# Nanobody substitutions against UPF0235 protein AMJ59_06245

The target is UPF0235 protein AMJ59_06245 from Gammaproteobacteria bacterium SG8_31.

Target sequence: MTGGGPCRWRGEALVCELRVQPRGGRDQFSGRIGNRVKVRIGCAPVDGAANDALMRFLADSFGVTRAHIRLVAGHKGRNKTVEIISPRKIPAEIRDCVDN

Starting nanobody, numbered sequentially: QVQLVESGGGLVQPRGSLRLSCAASGFTSPIFNMSWYRQAPGKEREMVSTILIRSGSTNYSDSVKGRFTISRDNAKNTVYLHMNSLKPEDTAVYYCNAQSKYEDPWGQGTQVTVSS

This is the structural model for those sequences.
Amino acid sequence: MTGGGPCRWRGEALVCELRVQPRGGRDQFSGRIGNRVKVRIGCAPVDGAANDALMRFLADSFGVTRAHIRLVAGHKGRNKTVEIISPRKIPAEIRDCVDN
Amino acid sequence: QVQLVESGGGLVQPRGSLRLSCAASGFTSPIFNMSWYRQAPGKEREMVSTILIRSGSTNYSDSVKGRFTISRDNAKNTVYLHMNSLKPEDTAVYYCNAQSKYEDPWGQGTQVTVSS
């Protein structure tokens, strides 16, 4: 996952390494830290409600339903691995993080 | 120059068929996806269909599922929208979009008119 950037294609899914920032105001992508895309989520990022907010934000951003977003790793921490199945669009803020 | 060129629009009778083409050129990085959007007068542009270039995976809006098919040719960078069972509500300007790491251009659009 480290050789081509924080977001990589695996079949029809985009697998993204994220760093979730607590209390970032509105939900948004906020750049890069190391080999992770930073994401601001308005609620606390380390419990189940925060994970639900992240999933909704990602679904809206990639033009899919929540059923197409899977949290693969990082259920309890700020560093998360998510899988976006068949995204309809790539958010402009992170296109440069996506591998070829 | 990065360029998307749509073609194939026109006037068609209800329940008719039409094929749109979108040819991409000038991209400096591999294209992730190509999509068709449409915009009817007085309405917002809406997604119609997307194809992921690497996998061939496709998505459709509910309004066109079962009637429209997006496809690509083997040479890549050209996609088609096969529109069947056309209805007057499909009347719109159809726009092609492509996304790569560095580019997100739109075509100029091609008019599709389904007579009522």
């Amino acid at each position: 996952m480290t050789g081509g950037g924080p977001c990589r294609w695996r079949g029809e899914a985009l697998v993204c390494e994220l760093r979730v920032q607590p209390r970032g105001g509105r939900d948004q992508f906020s750049g890069r830290i190391g080999n992770r895309v930073k994401v601001r989520i308005g609620c606390a990022p380390v419990d189940g409600a925060a994970n639900d907010a992240l999933m909704r934000f990602l679904a809206d951003s990639f033009g899919v339903t929540r059923a197409h977003i899977r949290l693969v790793a990082g259920h309890k921490g700020r560093n998360k691995t998510v899988e976006i199945i068949s995204p309809r669009k790539i958010p402009a803020e992170i296109r440069d993080c996506v591998d070829n | 120059q990065v360029q998307l060129v749509e073609s194939g629009g026109g006037l068609v009778q209800p329940r008719g068929s039409l094929r749109l083409s979108c040819a991409a050129s000038g991209f400096t990085s591999p294209i992730f996806n190509m999509s068709w959007y449409r915009q009817a007068p007085g309405k917002e542009r809406e997604m119609v269909s997307t194809i992921l270039i690497r996998s061939g995976s496709t998505n459709y809006s509910d309004s066109v599922k079962g009637r429209f098919t997006i496809s690509r040719d083997n040479a890549k960078n050209t996609v088609y929208l096969h529109m069947n069972s056309l209805k007057p509500e499909d009347t719109a300007v159809y726009y092609c979009n492509a996304q790569s790491k560095y580019e997100d251009p739109w075509g100029q659009g091609t008019q599709v008119t389904v007579s009522s």

All structures and binding changes described here are computational predictions, not experimental observations.

## N59->S

Binder N59, in CDR2, hydrogen-bonds to the backbone of target S86 and lies against target R88. With serine here, predicted affinity increases, and this candidate becomes the baseline. S59 lacks the hydrogen bond and only grazes R88, so the contacts do not explain the gain.

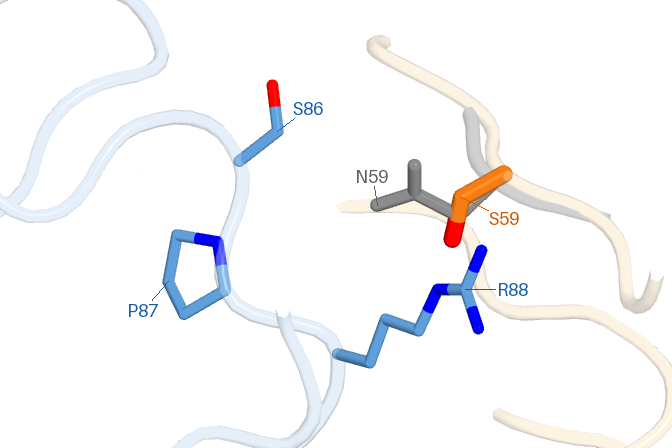
N59->S beside target S86, P87 and R88, with the old side chain gray, the new one orange and target residues blue. The close-ups each come from a single predicted structure, whose polar contacts are dashed; some don't hold up in repeat predictions, and the text doesn't count them.

## F32->Y and L52->Y

Binder F32 (CDR1) contacts target W9 and V98, while L52 (CDR2) meets target W9, E12 and S86. The paired tyrosines bring a large predicted loss, with no reliable binding geometry. Two enlarged side chains may crowd W9, though neither can be blamed separately.

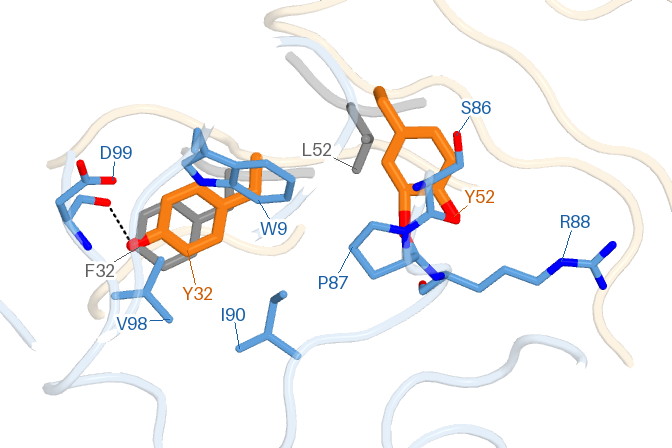
F32->Y and L52->Y with target W9, S86 to R88, I90, V98 and D99.

## S57->T

In CDR2, binder S57 hydrogen-bonds to both target E12 and S86. Threonine is expected to reduce affinity. It keeps the bond to E12 and rests against that residue, but loses S86. The added methyl group probably keeps the hydroxyl from reaching both partners.

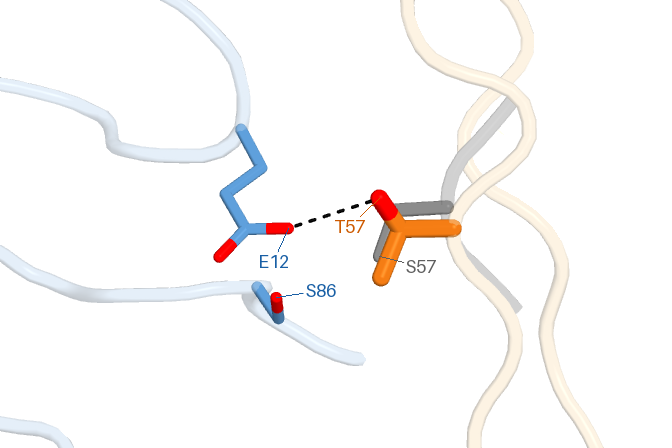
S57->T beside target E12 and S86.

## N33->L

Binder N33, in CDR1, only brushes target I90. Leucine yields a predicted gain and joins S59 in the baseline.

L33 nestles against target K89 and I90, while binder F32 gains contact with target I90 and binder L52 with target P87. Better nonpolar packing seems to outweigh the losses in CDR3, where Q99 no longer packs against target I90 and the backbones of S100 and K101 give up hydrogen bonds to target R95.

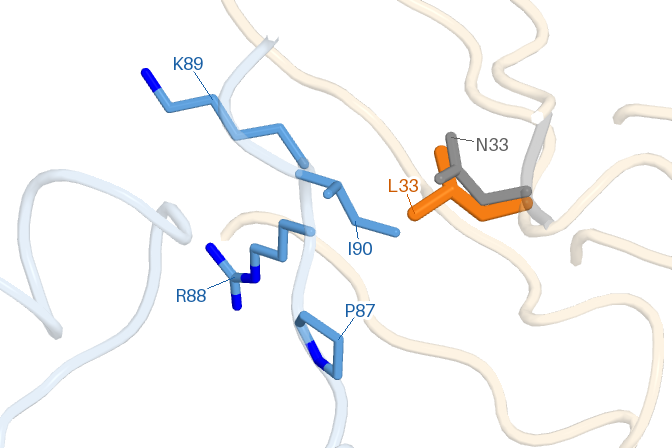
N33->L alongside target P87, R88, K89 and I90.

## E103->I

Binder E103, in CDR3, has only marginal contact with target R95. Predicted affinity decreases with isoleucine, whose contact is just as faint. Removing a negative charge near the arginine may weaken a longer-range attraction.

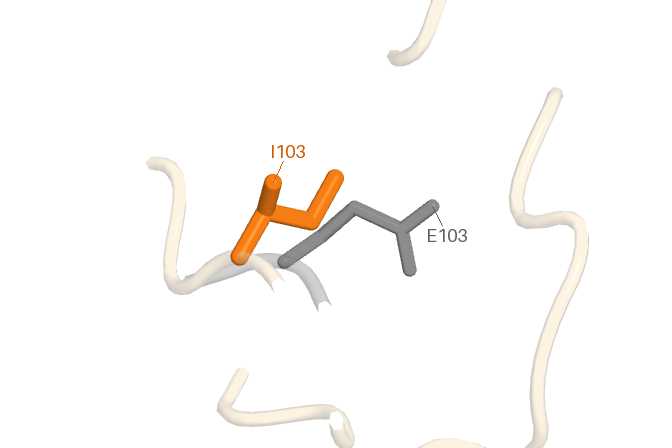
E103->I, with no target residue close enough to draw.

## F32->Y and R54->N

Binder F32 now touches target W9, I90, R95 and V98. R54, in CDR2, lies against target W9 and hydrogen-bonds to the backbone of target N100. Together, the substitutions are expected to hurt binding.

Y32 drops R95 but adds hydrogen bonds to target N100 and the V98 backbone. The shorter N54 has no lasting contact, and binder L52 loses target P87. Although binder Q99 and S100 recover earlier contacts, the additions apparently fail to offset the losses.

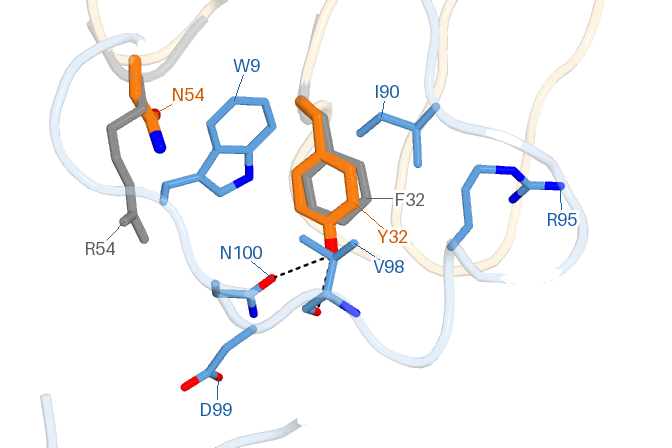
F32->Y and R54->N with target W9, I90, R95, V98, D99 and N100.

## P30->L and S59->K

Binder P30, in CDR1, rests on target N100, and S59 skims target R88. Predicted affinity decreases sharply for this candidate, and the binder cannot be placed with confidence. Lysine may repel R88, or losing proline may loosen CDR1.

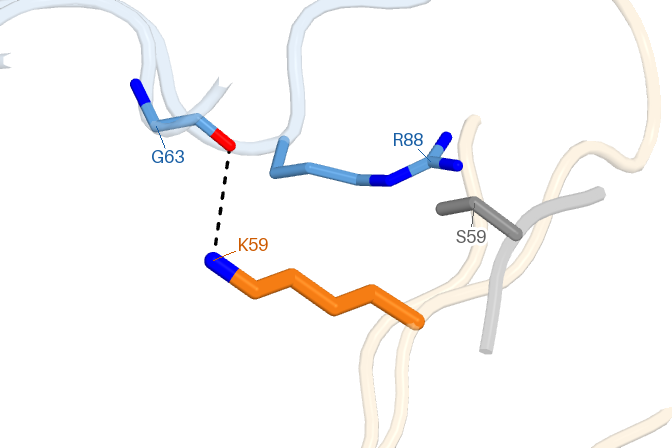
S59->K near target G63 and R88.

## Q99->D

Binder Q99, in CDR3, hydrogen-bonds to the backbone of target I90 and contacts target R95. Aspartate is expected to reduce affinity greatly.

The contacts do not account for this. D99 keeps both interactions and adds packing with I90 and a salt bridge to R95, while binder K101 gains a hydrogen bond to the target V98 backbone. One possibility is that stripping water from the carboxylate costs more than the salt bridge returns.

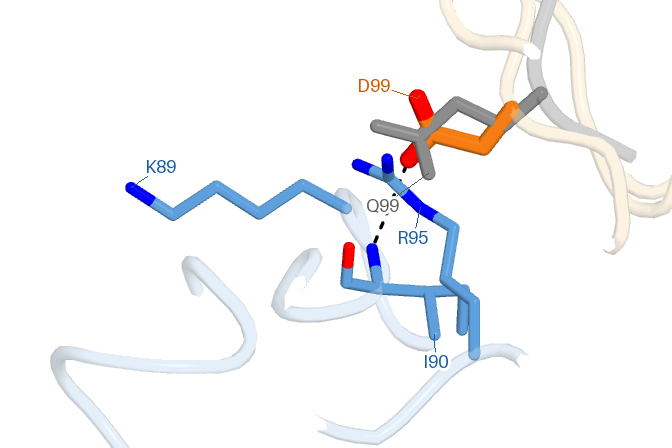
Q99->D beside target K89, I90 and R95.

## K101->S and D104->Q

In the binder's CDR3, K101 touches target D96, and D104 forms a salt bridge with target R95. Replacing both produces a large predicted loss and leaves the complex poorly defined. Each removes a charge opposite to that of its target neighbor, so either could be responsible.

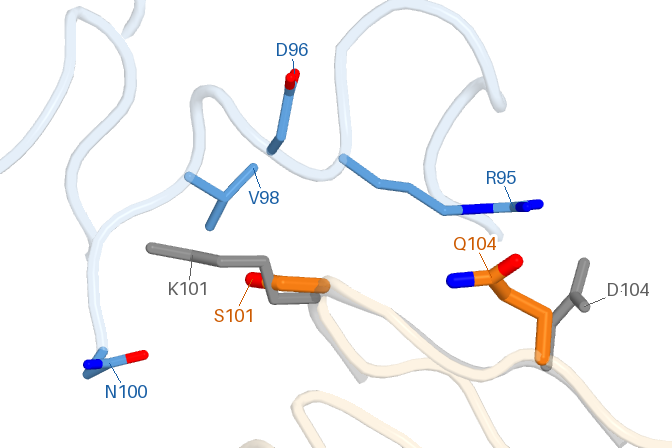
K101->S and D104->Q with target R95, D96, V98 and N100.

## K101->P

Here binder K101, the neighbor of target D96, changes alone. Predicted affinity decreases. Proline makes only glancing contact with target R95, D96 and N100, and binder R54 loses target W9. Lysine's reach and charge probably suit the aspartate better, and proline may also distort the loop.

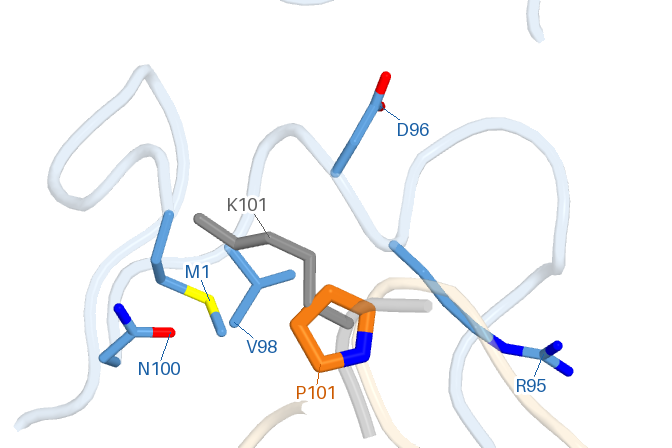
K101->P with target M1, R95, D96, V98 and N100.

## S100->G

Binder S100, in CDR3, scarcely reaches target R95. Glycine leaves predicted affinity essentially unchanged, so the baseline keeps serine. The contact stays faint, although binder K101 gains a hydrogen bond to the target V98 backbone. The serine side chain appears to contribute little.

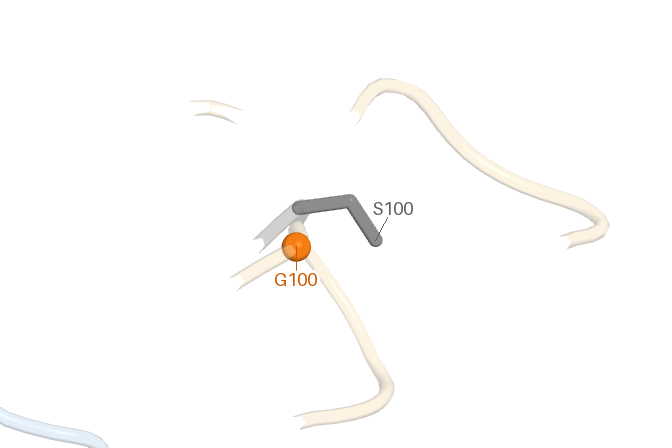
S100->G, with no target residue near enough to show.

## P30->Q

Binder P30, which lies against target N100, becomes glutamine. The result is a predicted loss. Q30 hardly meets N100, and at target R95, binder Q99 gains a hydrogen bond while D104 loses its packing. Proline's rigid ring may hold a contact that a flexible side chain cannot.

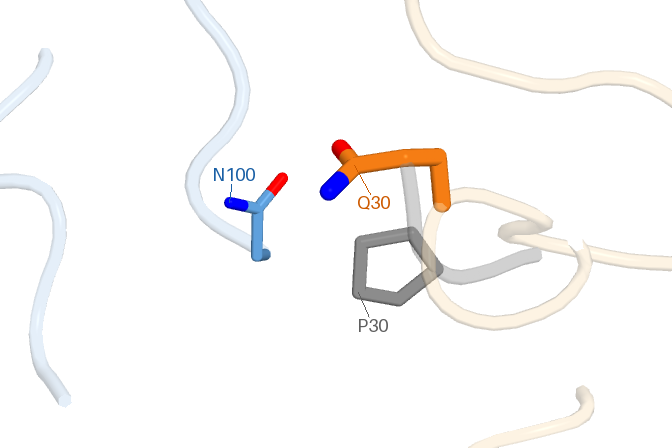
P30->Q beside target N100.

## P30->D and R54->L

Binder P30 and R54 both contact target N100, and R54 also meets target W9. This pair is expected to hurt binding.

D30 makes no persistent contact. L54 touches both W9 and N100 but cannot supply arginine's hydrogen bond, and binder F32 trades target I90 for N100. Either the lost proline contact or the lost bond could explain the decline.

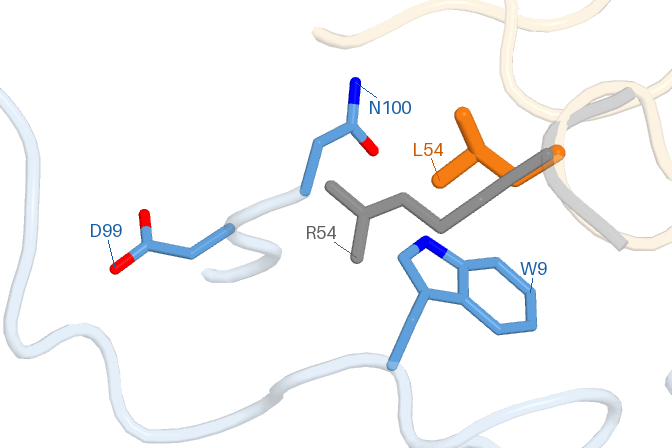
R54->L with target W9, D99 and N100.

## S29->Y and S100->E

Binder S29, in CDR1, has no stable partner, and S100 only grazes target R95. Predicted affinity decreases with the two larger residues. Y29 finds no partner either, and E100 forms no salt bridge, though binder Y102 now touches target D96. The contacts offer no clear cause.

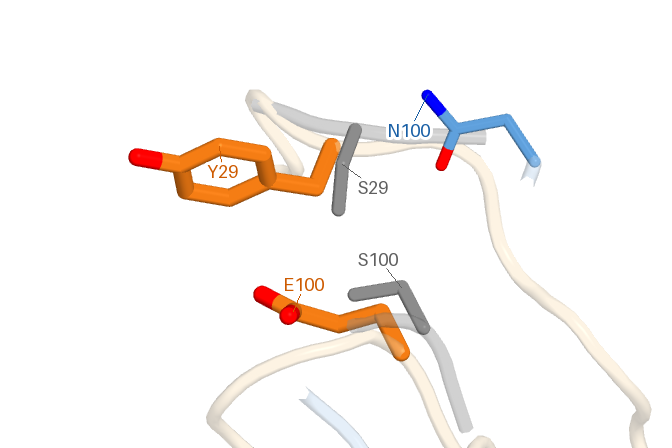
S29->Y and S100->E near target N100.

## P30->N and L33->G

Binder P30 contacts target N100, while L33 lies against target K89 and I90. Changing both is expected to reduce affinity severely, and no dependable arrangement emerges. Glycine removes leucine's nonpolar surface, and both substitutions may make CDR1 more flexible.

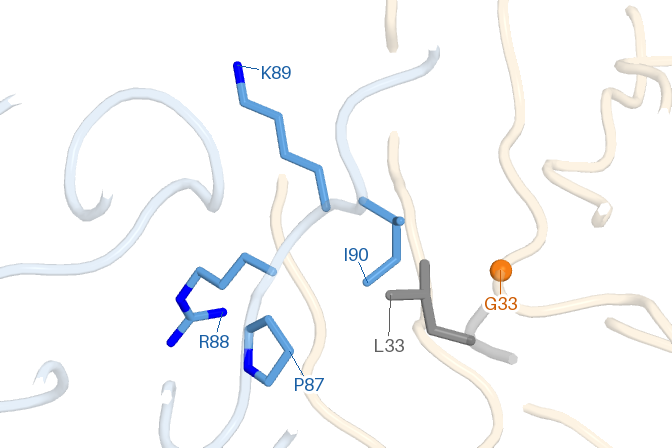
L33->G alongside target P87, R88, K89 and I90.

## I31->P and R54->K

Binder I31, in CDR1, makes no lasting contact. R54 touches target W9 and bonds to the backbone of target N100. The pair is expected to enhance affinity, and both substitutions enter the baseline.

K54 keeps the hydrogen bond but leaves W9, and P31 remains out of contact. Proline may stiffen CDR1 in a useful shape, or lysine may fit better, but their contributions cannot be separated.

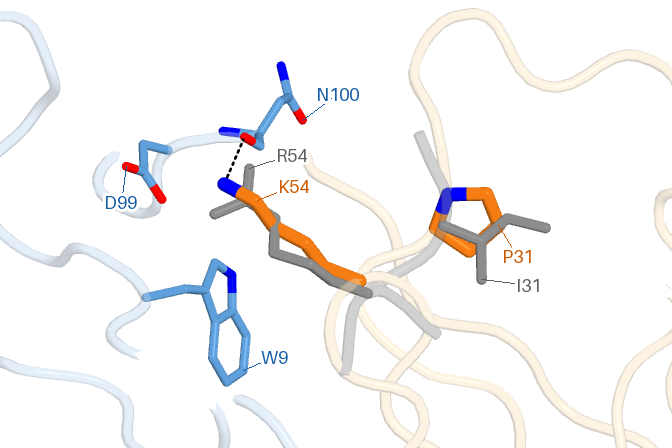
I31->P and R54->K with target W9, D99 and N100.

## S35->T and K101->L

Binder S35, in CDR1, lightly touches target R88, and K101 meets target D96. A large predicted loss follows, with the binder's placement uncertain. Losing the positive charge beside D96 would fit the earlier K101 variants, though threonine's added bulk may also matter.

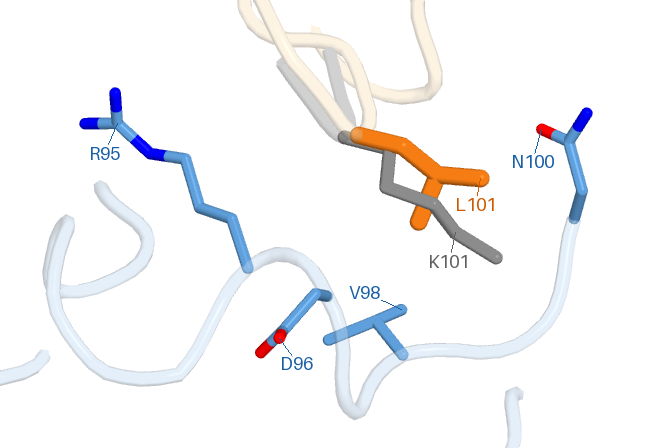
K101->L with target R95, D96, V98 and N100.

## L33->A

This candidate changes only binder L33, which contacts target K89 and I90. Predicted affinity decreases steeply, and the model settles on no convincing complex. Alanine's lone methyl group is probably too small to cover these residues.

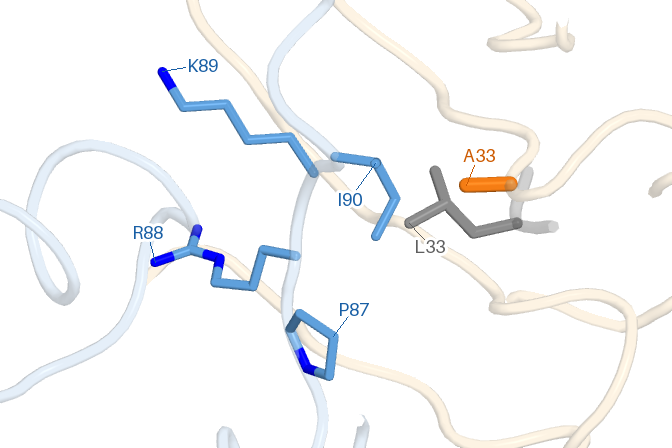
L33->A alongside target P87, R88, K89 and I90.

## L33->I

Binder L33, still against target K89 and I90, becomes its isomer isoleucine. This is expected to reduce affinity. I33 keeps both contacts and adds target R88, so the contacts alone do not explain the loss. Branching closer to the backbone may fit the site less well.

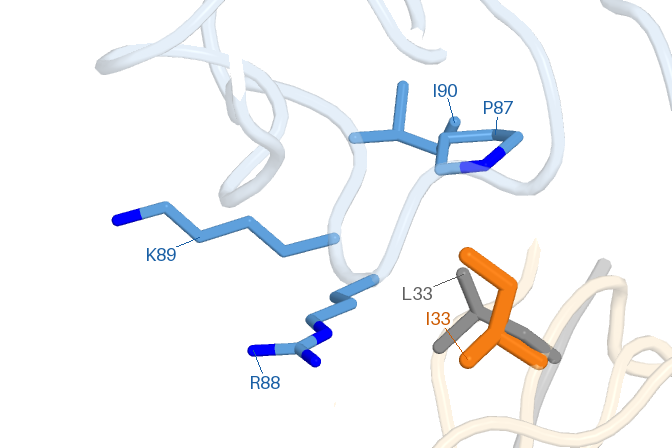
L33->I alongside target P87, R88, K89 and I90.

## The final design

The best design carries I31->P, N33->L, R54->K and N59->S. Its modelled interface is confident, and it shows a large predicted gain over the starting nanobody.

Final sequence: QVQLVESGGGLVQPRGSLRLSCAASGFTSPPFLMSWYRQAPGKEREMVSTILIKSGSTSYSDSVKGRFTISRDNAKNTVYLHMNSLKPEDTAVYYCNAQSKYEDPWGQGTQVTVSS

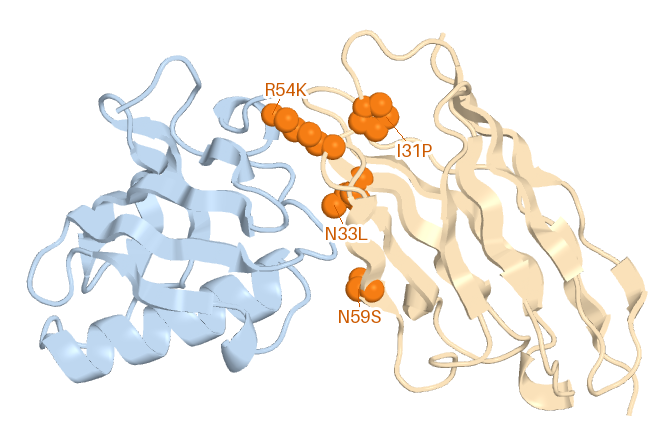
The final complex, with the target pale blue, the binder pale orange and substituted side chains as orange spheres.

## What the target wants from a binder

The predictions favor nonpolar packing bordered by well-placed polar groups. Binder position 33 prefers leucine against target K89 and I90, ahead of asparagine, isoleucine and especially alanine. Binder F32 and L52 flank target W9, and both candidates that put tyrosine there fare worse. Framework residues M47 and Y60, untested here, join binder T50 in holding target R88.

On the polar side, the predictions favor binder S57 bridging target E12 and S86, a small serine at 59, and a long hydrogen-bond donor at 54 for the target N100 backbone. In CDR3, they favor neutral Q99 at the target I90 backbone, K101 beside target D96, and acidic E103 and D104 near target R95. Binder P30 is worth keeping, while the support for P31, K54 and D104 comes only from paired substitutions.

Avoid shrinking binder position 33, adding a methyl at 57, placing aspartate at 99 or removing the complementary CDR3 charges. An extra hydrogen bond or salt bridge does not by itself ensure a predicted gain.